# Substitutions in a minibinder against endoribonuclease YbeY

Our target was endoribonuclease YbeY from Spirochaetota: MIGIDISYESDEMMARAPQDTVEAVLMKVLDLVGKDSCELSCSFVSERAMRDLNASYRDKDESTDILSFVQSDGNDGFDFPTDGDSPELLGDIIISLDDMEKNCEFFSVAPSQELARLLVHGVLHLVGWDHATNDMDEPMLMKQEELLKIVEKESIA

Our starting minibinder was this: PGNPFKVFRLYVWIRRMKRRIARTYEKDGDDPRVARYTAMLDELLRSFYRLAALEPNFPPGVSEQV

Folding the sequences together gives this model.
């Protein structure tokens, strides 16, 4: 059972990143990484909200296009129940479409391709991949581009 | 002092718990887990409203969904 919770700060964000499209990409990426029983959330937020989250979480007064919080990142004194047939709780993906589109303009990439790339990146983080640098030789970033090619070939995004 | 990150985590957990309650009730009916999850949801909502009062504008649309 795959549980994907998608939320938007505004209706405009939903129009720019339609729920069915985002869900299809996430479902495909989860399948490609071998997850068939899990939950995650994906929230689209404004640049201002992203800046506040990044400042609170990373102590950086700046915005970014994506944040991801693995379930194990924080013990807030509350343990989400895992009894019975509960699916695995992966964590949360947070995306700022405004920050993403700035990068699209700077690097001359299509917004739909970049959104798919961020979704792949977020899922890889949630399932335990990491990268110490932003070098394209990083195993996670190489895997990310491999998966993105598969997602784009199937025209799910 | 406010904590936008903690308010956001509570928001996501509230949505997730509501879905867990609904799914458990749909699949297994009036299972004892439904009552336990409901009590946990009440605790999450109390924490959310208390902390969200310190962050009245963050994120603007999110506080309306809870």
């Amino acid at each position: 059972m795959i549980g994907i919770d998608i939320s938007y700060e505004s209706d405009e964000m939903m129009a720019r990143a339609p729920q069915d499209t985002v869900e299809a990409v996430l479902m495909k990426v989860l399948d490609l990484v071998g997850k068939d029983s899990c939950e995650l959330s994906c929230s689209f937020v404004s640049e201002r909200a992203m800046r506040d989250l990044n400042a609170s979480y990373r102590d950086k007064d700046e915005s970014t296009d994506i944040l991801s919080f693995v379930q194990s990142d924080g013990n807030d004194g509350f343990d989400f129940p895992t009894d019975g047939d509960s699916p695995e709780l992966l964590g949360d993906i947070i995306i700022s479409l405004d920050d993403m589109e700035k990068n699209c303009e700077f690097f001359s990439v299509a917004p739909s391709q970049e959104l798919a790339r961020l979704l792949v990146h977020g899922v890889l983080h949630l399932v335990g991949w990491d990268h110490a640098t932003n070098d394209m030789d990083e195993p996670m970033l190489m895997k990310q581009e491999e998966l993105l090619k598969i997602v784009e070939k199937e025209s799910i995004a | 002092p406010g904590n936008p990150f903690k308010v956001f985590r509570l928001y996501v957990w509230i949505r997730r718990m509501k879905r867990r309650i609904a799914r458990t009730y749909e699949k297994d009916g009036d299972d004892p887990r439904v009552a336990r999850y409901t009590a946990m949801l009440d605790e999450l909502l109390r924490s959310f409203y208390r902390l969200a009062a310190l962050e009245p504008n963050f994120p603007p649309g999110v506080s309306e969904q809870v």

Every structure and binding effect here was predicted by a model, and none was measured in an experiment.

## Arg15 to Gln and Arg16 to Val

We began in the binder's first helix, with Arg15 to Gln and Arg16 to Val. These arginines formed salt bridges with target Asp5 and Asp92, respectively. The predicted outcome was a binder on par with the running best, so the starting design stayed. Gln15 only grazed Asp5, and Val16 rested on target Phe80. New contacts from binder Arg19 and Arg20 may have offset the lost bridges.

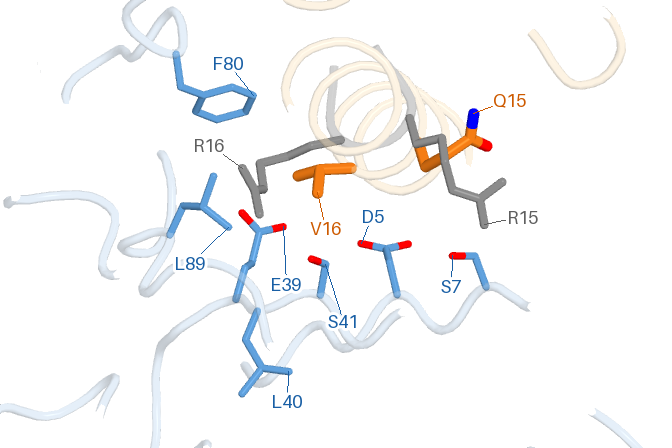
Arg15 to Gln and Arg16 to Val near target Asp5, Phe80 and Leu89, with old side chains gray, new ones orange and target residues blue. Dashes in these pictures mark polar contacts in a single prediction; the text goes by what most predictions agree on, which may be fewer bonds.

## Tyr11 to His and Arg15 to His

This mutant paired Tyr11 to His with Arg15 to His. Tyr11 had brushed target Ser7, a helical turn from the bridge to Asp5. It was predicted to be a weaker binder than the running best. The model could not place it reliably, leaving no contacts to interpret.

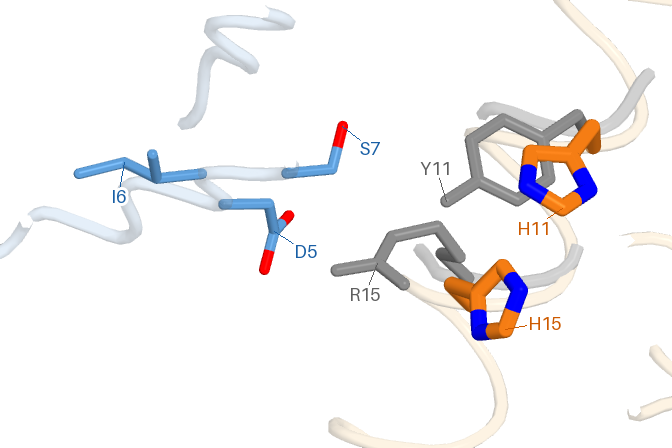
Tyr11 to His and Arg15 to His near target Asp5, Ile6 and Ser7.

## Lys27 to Met

Lys27 to Met changed a first-helix residue with no consistent target contact. In the model, this mutant performed on par with the running best. Methionine found no partner either, which probably explained the tie.

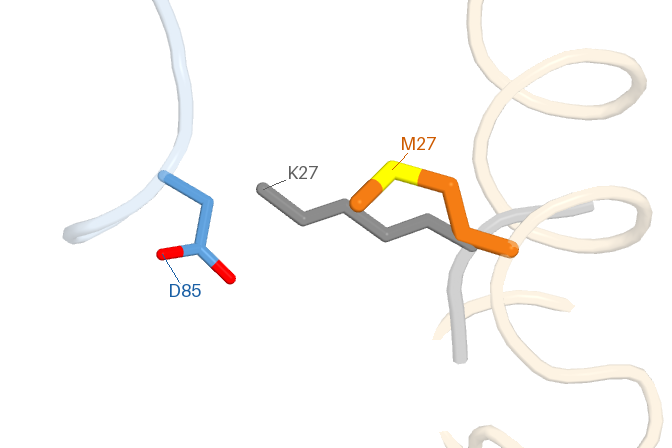
Lys27 to Met near target Asp85.

## Pro4 to Phe and Trp13 to Asn

Next came Pro4 to Phe and Trp13 to Asn, both in the first helix. Pro4 had lain against target Asp52 and Ser56, and Trp13 against target Phe78 and Phe80. Predicted binding improved greatly, and this mutant became the running best.

Phe4 covered Ala49, Asp52 and Leu53 on a target helix, and binder Gly2 gained hydrogen bonds to Ser56. Asn13 kept only Phe78. A ring burying nonpolar surface was a plausible source of the gain, although neither substitution was made alone.

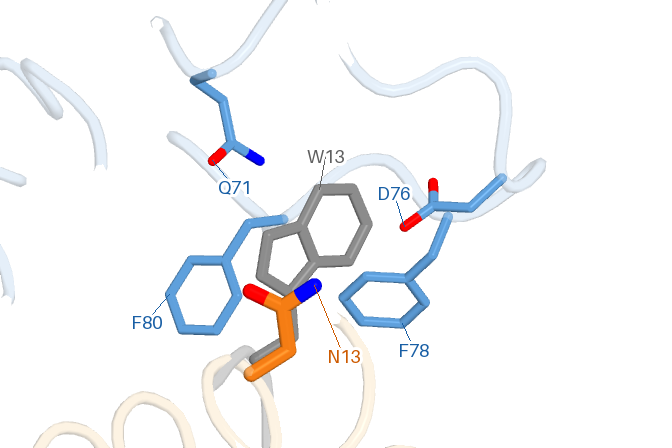
Trp13 to Asn near target Asp76, Phe78 and Phe80.

## Phe4 to Asp

Phe4 to Asp replaced that ring over target Ala49, Asp52 and Leu53. Computed affinity stood far below that of the running best. Asp4 touched only Asp52, bringing two negative charges together. Repulsion and lost hydrophobic packing probably both contributed.

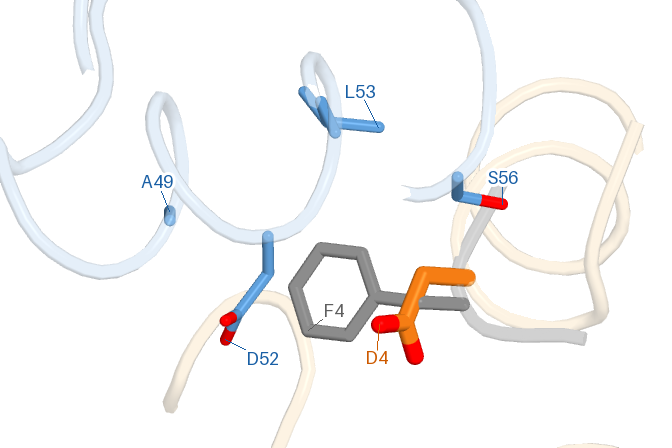
Phe4 to Asp near target Ala49, Asp52 and Leu53.

## Arg36 to Lys

In the binder's second helix, Arg36 to Lys altered a salt-bridge partner of target Asp83. The prediction was a binder about as tight as the running best. Lysine scarcely reached Asp83, suggesting that this bridge added little.

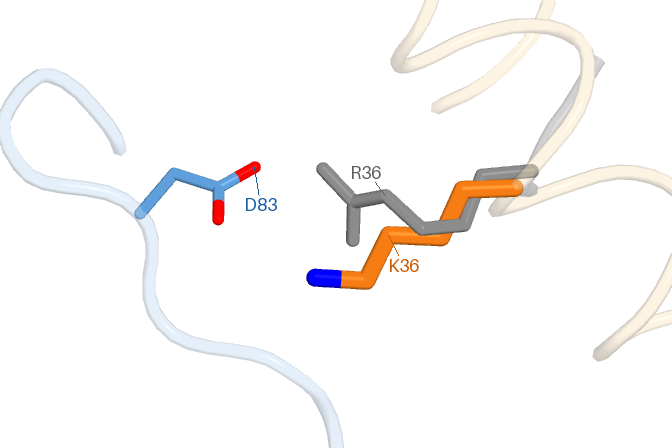
Arg36 to Lys near target Asp83.

## Arg33 to Leu and Gln65 to Asn

Arg33 to Leu, in the second helix, came with Gln65 to Asn, in the third. Arg33 had skimmed target Asp83 and Gly84, while Gln65 hydrogen-bonded to the backbone of target Tyr8. The mutant was modelled as a weaker binder than the running best.

Leu33 stayed marginal, and Asn65 lost the hydrogen bond, perhaps because it was one carbon shorter. A bridge that the running best made from Lys27 to target Asp85 also vanished, so the cause remained ambiguous.

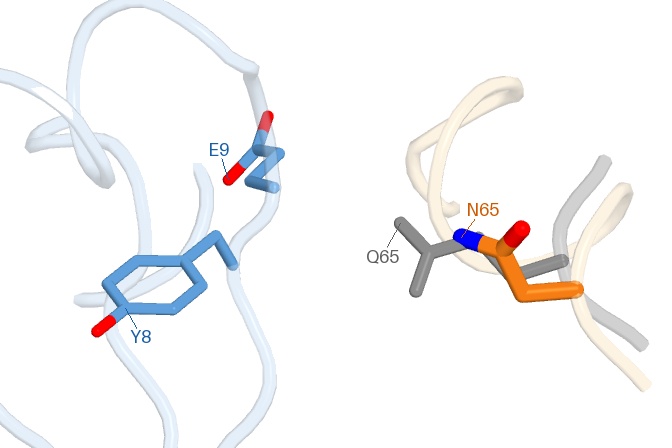
Gln65 to Asn near target Tyr8 and Glu9.

## Arg36 to Gln

Arg36 to Gln put a neutral side chain where the binder had bridged to target Asp83. Its computed performance matched the running best. Gln36 made no lasting contact, but binder Arg33 took up the bridge and may have compensated.

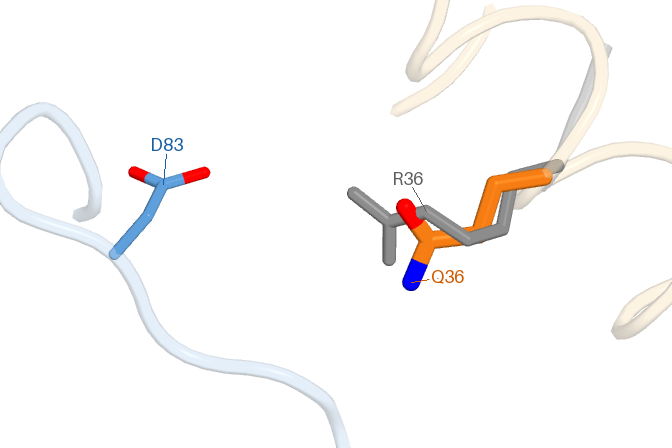
Arg36 to Gln near target Asp83.

## Val62 to Leu

In the third helix, Val62 to Leu enlarged a residue resting on target Glu9. With this substitution, predicted binding improved, and the mutant became the running best. Leu62 also rested on Glu9, while binder Phe8 traded target Val45 for Phe69. Leucine may have covered the glutamate's nonpolar stem better, though the contacts gave no clear explanation.

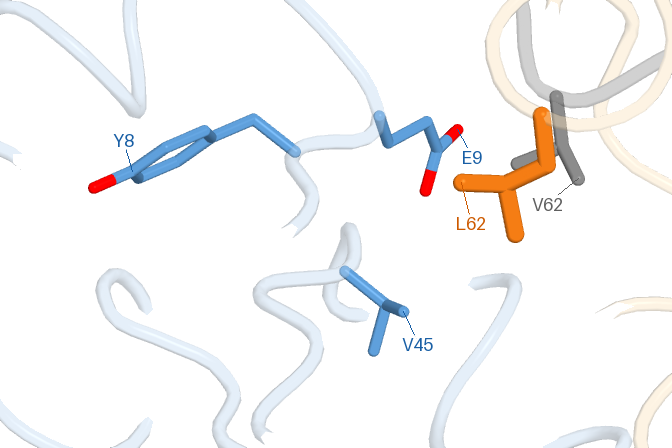
Val62 to Leu near target Tyr8, Glu9 and Val45.

## Phe5 to Met and Lys6 to Arg

Back in the first helix, we had Phe5 to Met and Lys6 to Arg. Phe5 had pressed against target Ser56, Tyr57 and Phe69, whereas Lys6 had no regular partner. Predicted affinity stood level with that of the running best. Met5 retained Tyr57, Phe69 and a backbone hydrogen bond to Ser56, and Arg6 remained free. A flexible hydrophobic chain apparently could stand in for the ring.

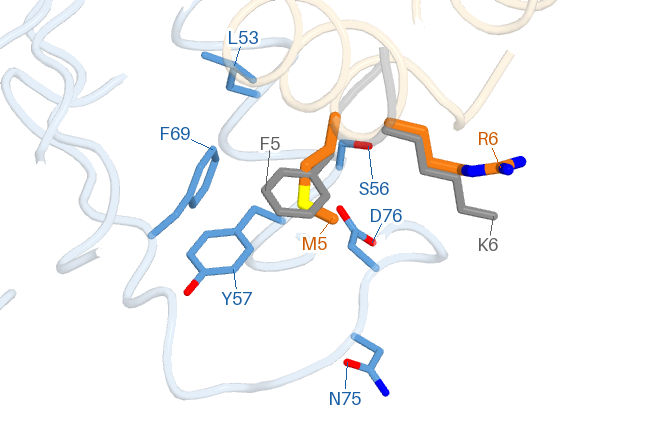
Phe5 to Met and Lys6 to Arg near target Ser56, Tyr57 and Phe69.

## Arg15 to His and Arg16 to Lys

Arg15 to His and Arg16 to Lys returned us to the bridges with target Asp5 and Asp92. The modelled result was a binder likely looser than the running best. His15 hardly met Asp5. Lys16 kept its bridge and hydrogen-bonded to target Gln71, but left target Leu89.

Both His15 mutants had fared worse, whereas the Gln15 mutant had tied. Histidine may therefore have fitted poorly, beyond simply losing a bridge, though it was never tested alone.

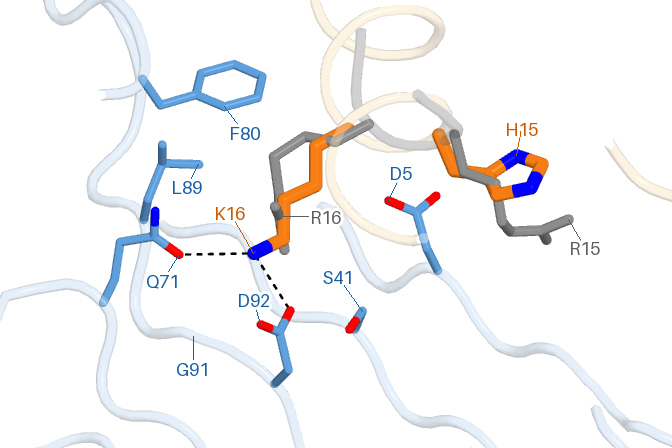
Arg15 to His and Arg16 to Lys near target Asp5, Gln71 and Asp92.

## Phe4 to Met and Arg9 to Lys

Phe4 to Met arrived with Arg9 to Lys. Phe4 had covered target Ala49, Asp52 and Leu53, and Arg9, in the same helix, had bridged target Asp76 and Asp92. This was predicted to be as effective a binder as the running best. Met4 kept Asp52 and Leu53, and Lys9 kept both bridges, so conserving hydrophobic bulk and positive charge seemed sufficient.

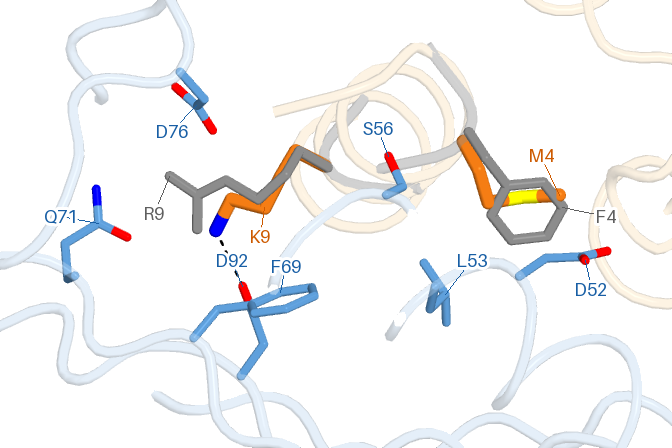
Phe4 to Met and Arg9 to Lys near target Asp52, Leu53, Asp76 and Asp92.

## Pro1 to Met and Arg9 to Lys

Here Pro1 to Met accompanied Arg9 to Lys. Pro1, at the binder's tip, had grazed target Ser56, while Arg9 held its two aspartates. The mutant performed on par with the running best in the model. Lys9 again kept both bridges, and Met1 reached target Tyr57 and Asn75. Contacts from a mobile chain end may have been worth little.

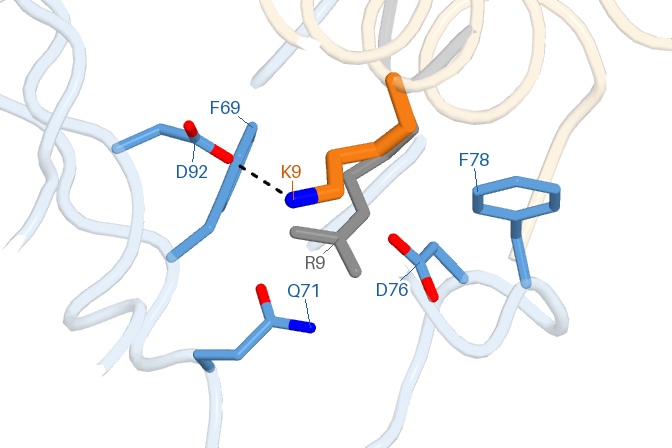
Arg9 to Lys near target Asp76 and Asp92.

## Asn3 to Leu

Asn3 to Leu changed the start of the first helix, where asparagine lightly touched target Ser56. Predicted binding held steady against the running best. Leucine was just as peripheral, and added contacts from binder Phe4 and Phe5 brought no evident benefit.

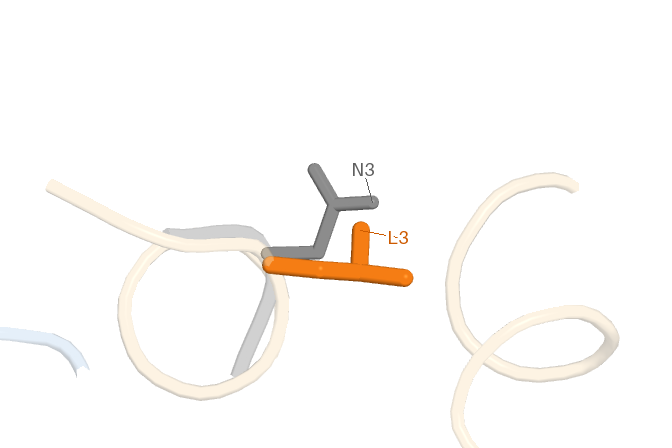
Asn3 to Leu, with no target residue close enough to be drawn.

## Tyr11 to Phe

Tyr11 to Phe took the hydroxyl from a residue that now hydrogen-bonded to target Ser7. Expected affinity stood level with that of the running best. Phe11 leaned on Ser7 instead, suggesting that the hydrogen bond was dispensable.

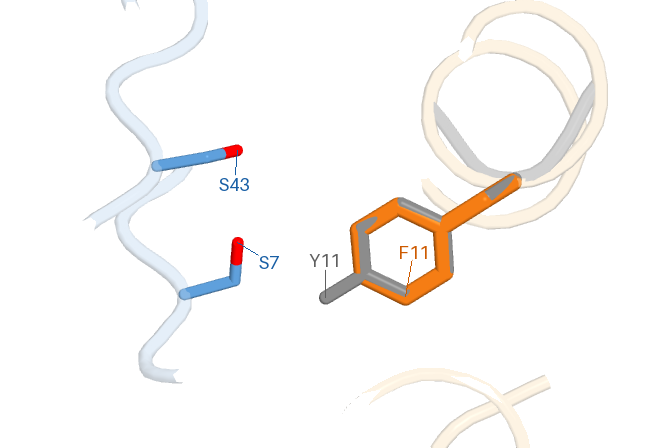
Tyr11 to Phe near target Ser7 and Ser43.

## Arg9 to Lys and Gly61 to Asn

Arg9 to Lys, between target Asp76 and Asp92, was also paired with Gly61 to Asn. That third-helix glycine had only brushed target Tyr8 and Glu9. The computed outcome was a binder comparable to the running best. Lys9 preserved both bridges, and Asn61 hydrogen-bonded to the backbone of Glu9, perhaps only repaying the cost of displacing water.

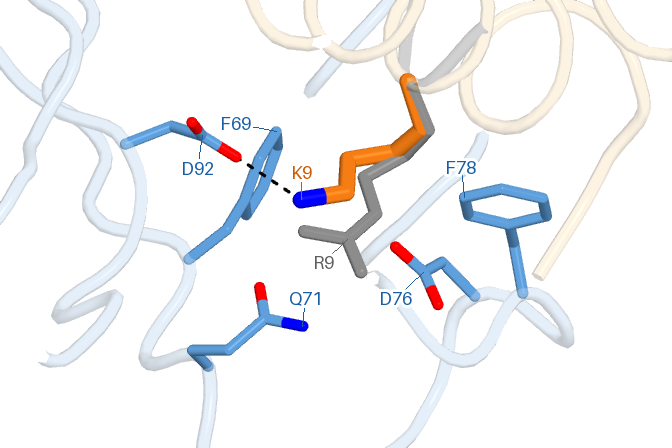
Arg9 to Lys near target Phe69, Asp76 and Asp92.

## Pro1 to Thr and Met40 to Phe

Then came Pro1 to Thr and Met40 to Phe. Pro1 had skimmed target Ser56, and Met40, in the second helix, had sat against target Pro81. The mutant was predicted to be a far weaker binder than the running best, and no dependable placement emerged. Since position 1 had tolerated methionine, the rigid ring at 40 was the likelier cause, though an unproven one.

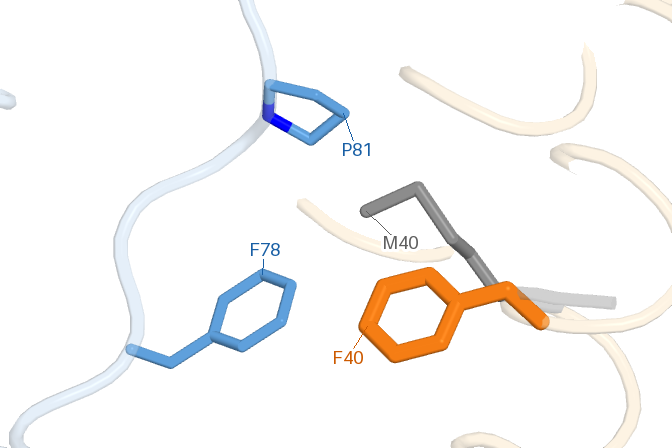
Met40 to Phe near target Phe78 and Pro81, with the mutant laid onto the earlier design's pose.

## Arg15 to Met and Leu62 to Gly

This mutant combined Arg15 to Met with Leu62 to Gly. Arg15 had bridged target Asp5, and Leu62 had covered target Glu9. In the model, it performed far worse than the running best.

Met15 still touched target Asp5 and Ser7, and binder Arg19 took over the bridge. Gly62 lost contact, and binder Gln65 lost its hydrogen bond to target Tyr8. Glycine may have both removed packing and loosened the third helix, although Met15 could have contributed.

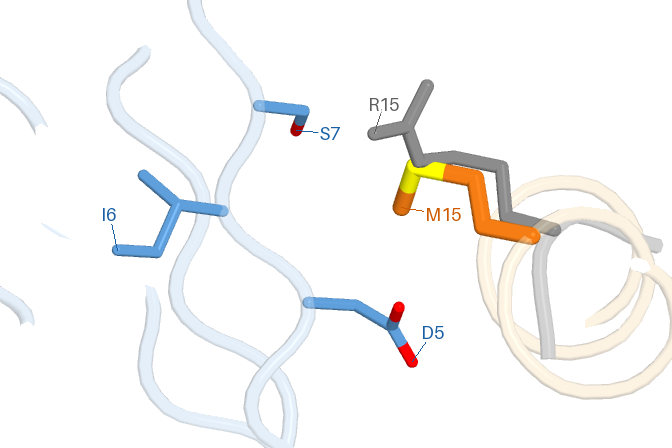
Arg15 to Met near target Asp5, Ile6 and Ser7.

## Pro4 to Phe, Trp13 to Asn and Val62 to Leu together

The overall best carried these three substitutions and was predicted to bind far better than the start: PGNFFKVFRLYVNIRRMKRRIARTYEKDGDDPRVARYTAMLDELLRSFYRLAALEPNFPPGLSEQV

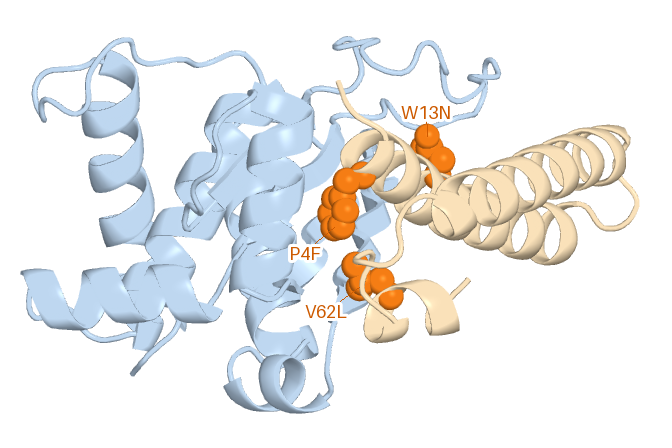
The whole final complex, with the target pale blue, the binder pale orange and side chains that differ from the start as orange spheres.

So what did this target want? The predictions favored hydrophobic bulk early in the binder's first helix, with Phe4 over target Ala49 and Leu53, and Phe5 against target Tyr57 and Phe69. Methionine was tolerated at either position. Binder Phe8 and Met17, never varied, added packing against target Ile94 and Phe80, respectively.

The favored designs also met the target's acids with positive charge: arginine or lysine at binder position 9 for Asp76 and Asp92, Arg15 for Asp5, Arg16 for Asp92, and the untested Arg20 and Arg23 for Glu39. Some bridges appeared expendable, most clearly that of binder Arg36. In the third helix, the predictions preferred leucine to valine at 62, and favored designs in which Gln65 reached the target's backbone.

Above all, the predictions argued against aspartate at binder position 4, beside target Asp52. With less certainty, because these came in paired substitutions, they also disfavored histidine at 11 or 15, phenylalanine at 40, glycine at 62 and asparagine at 65.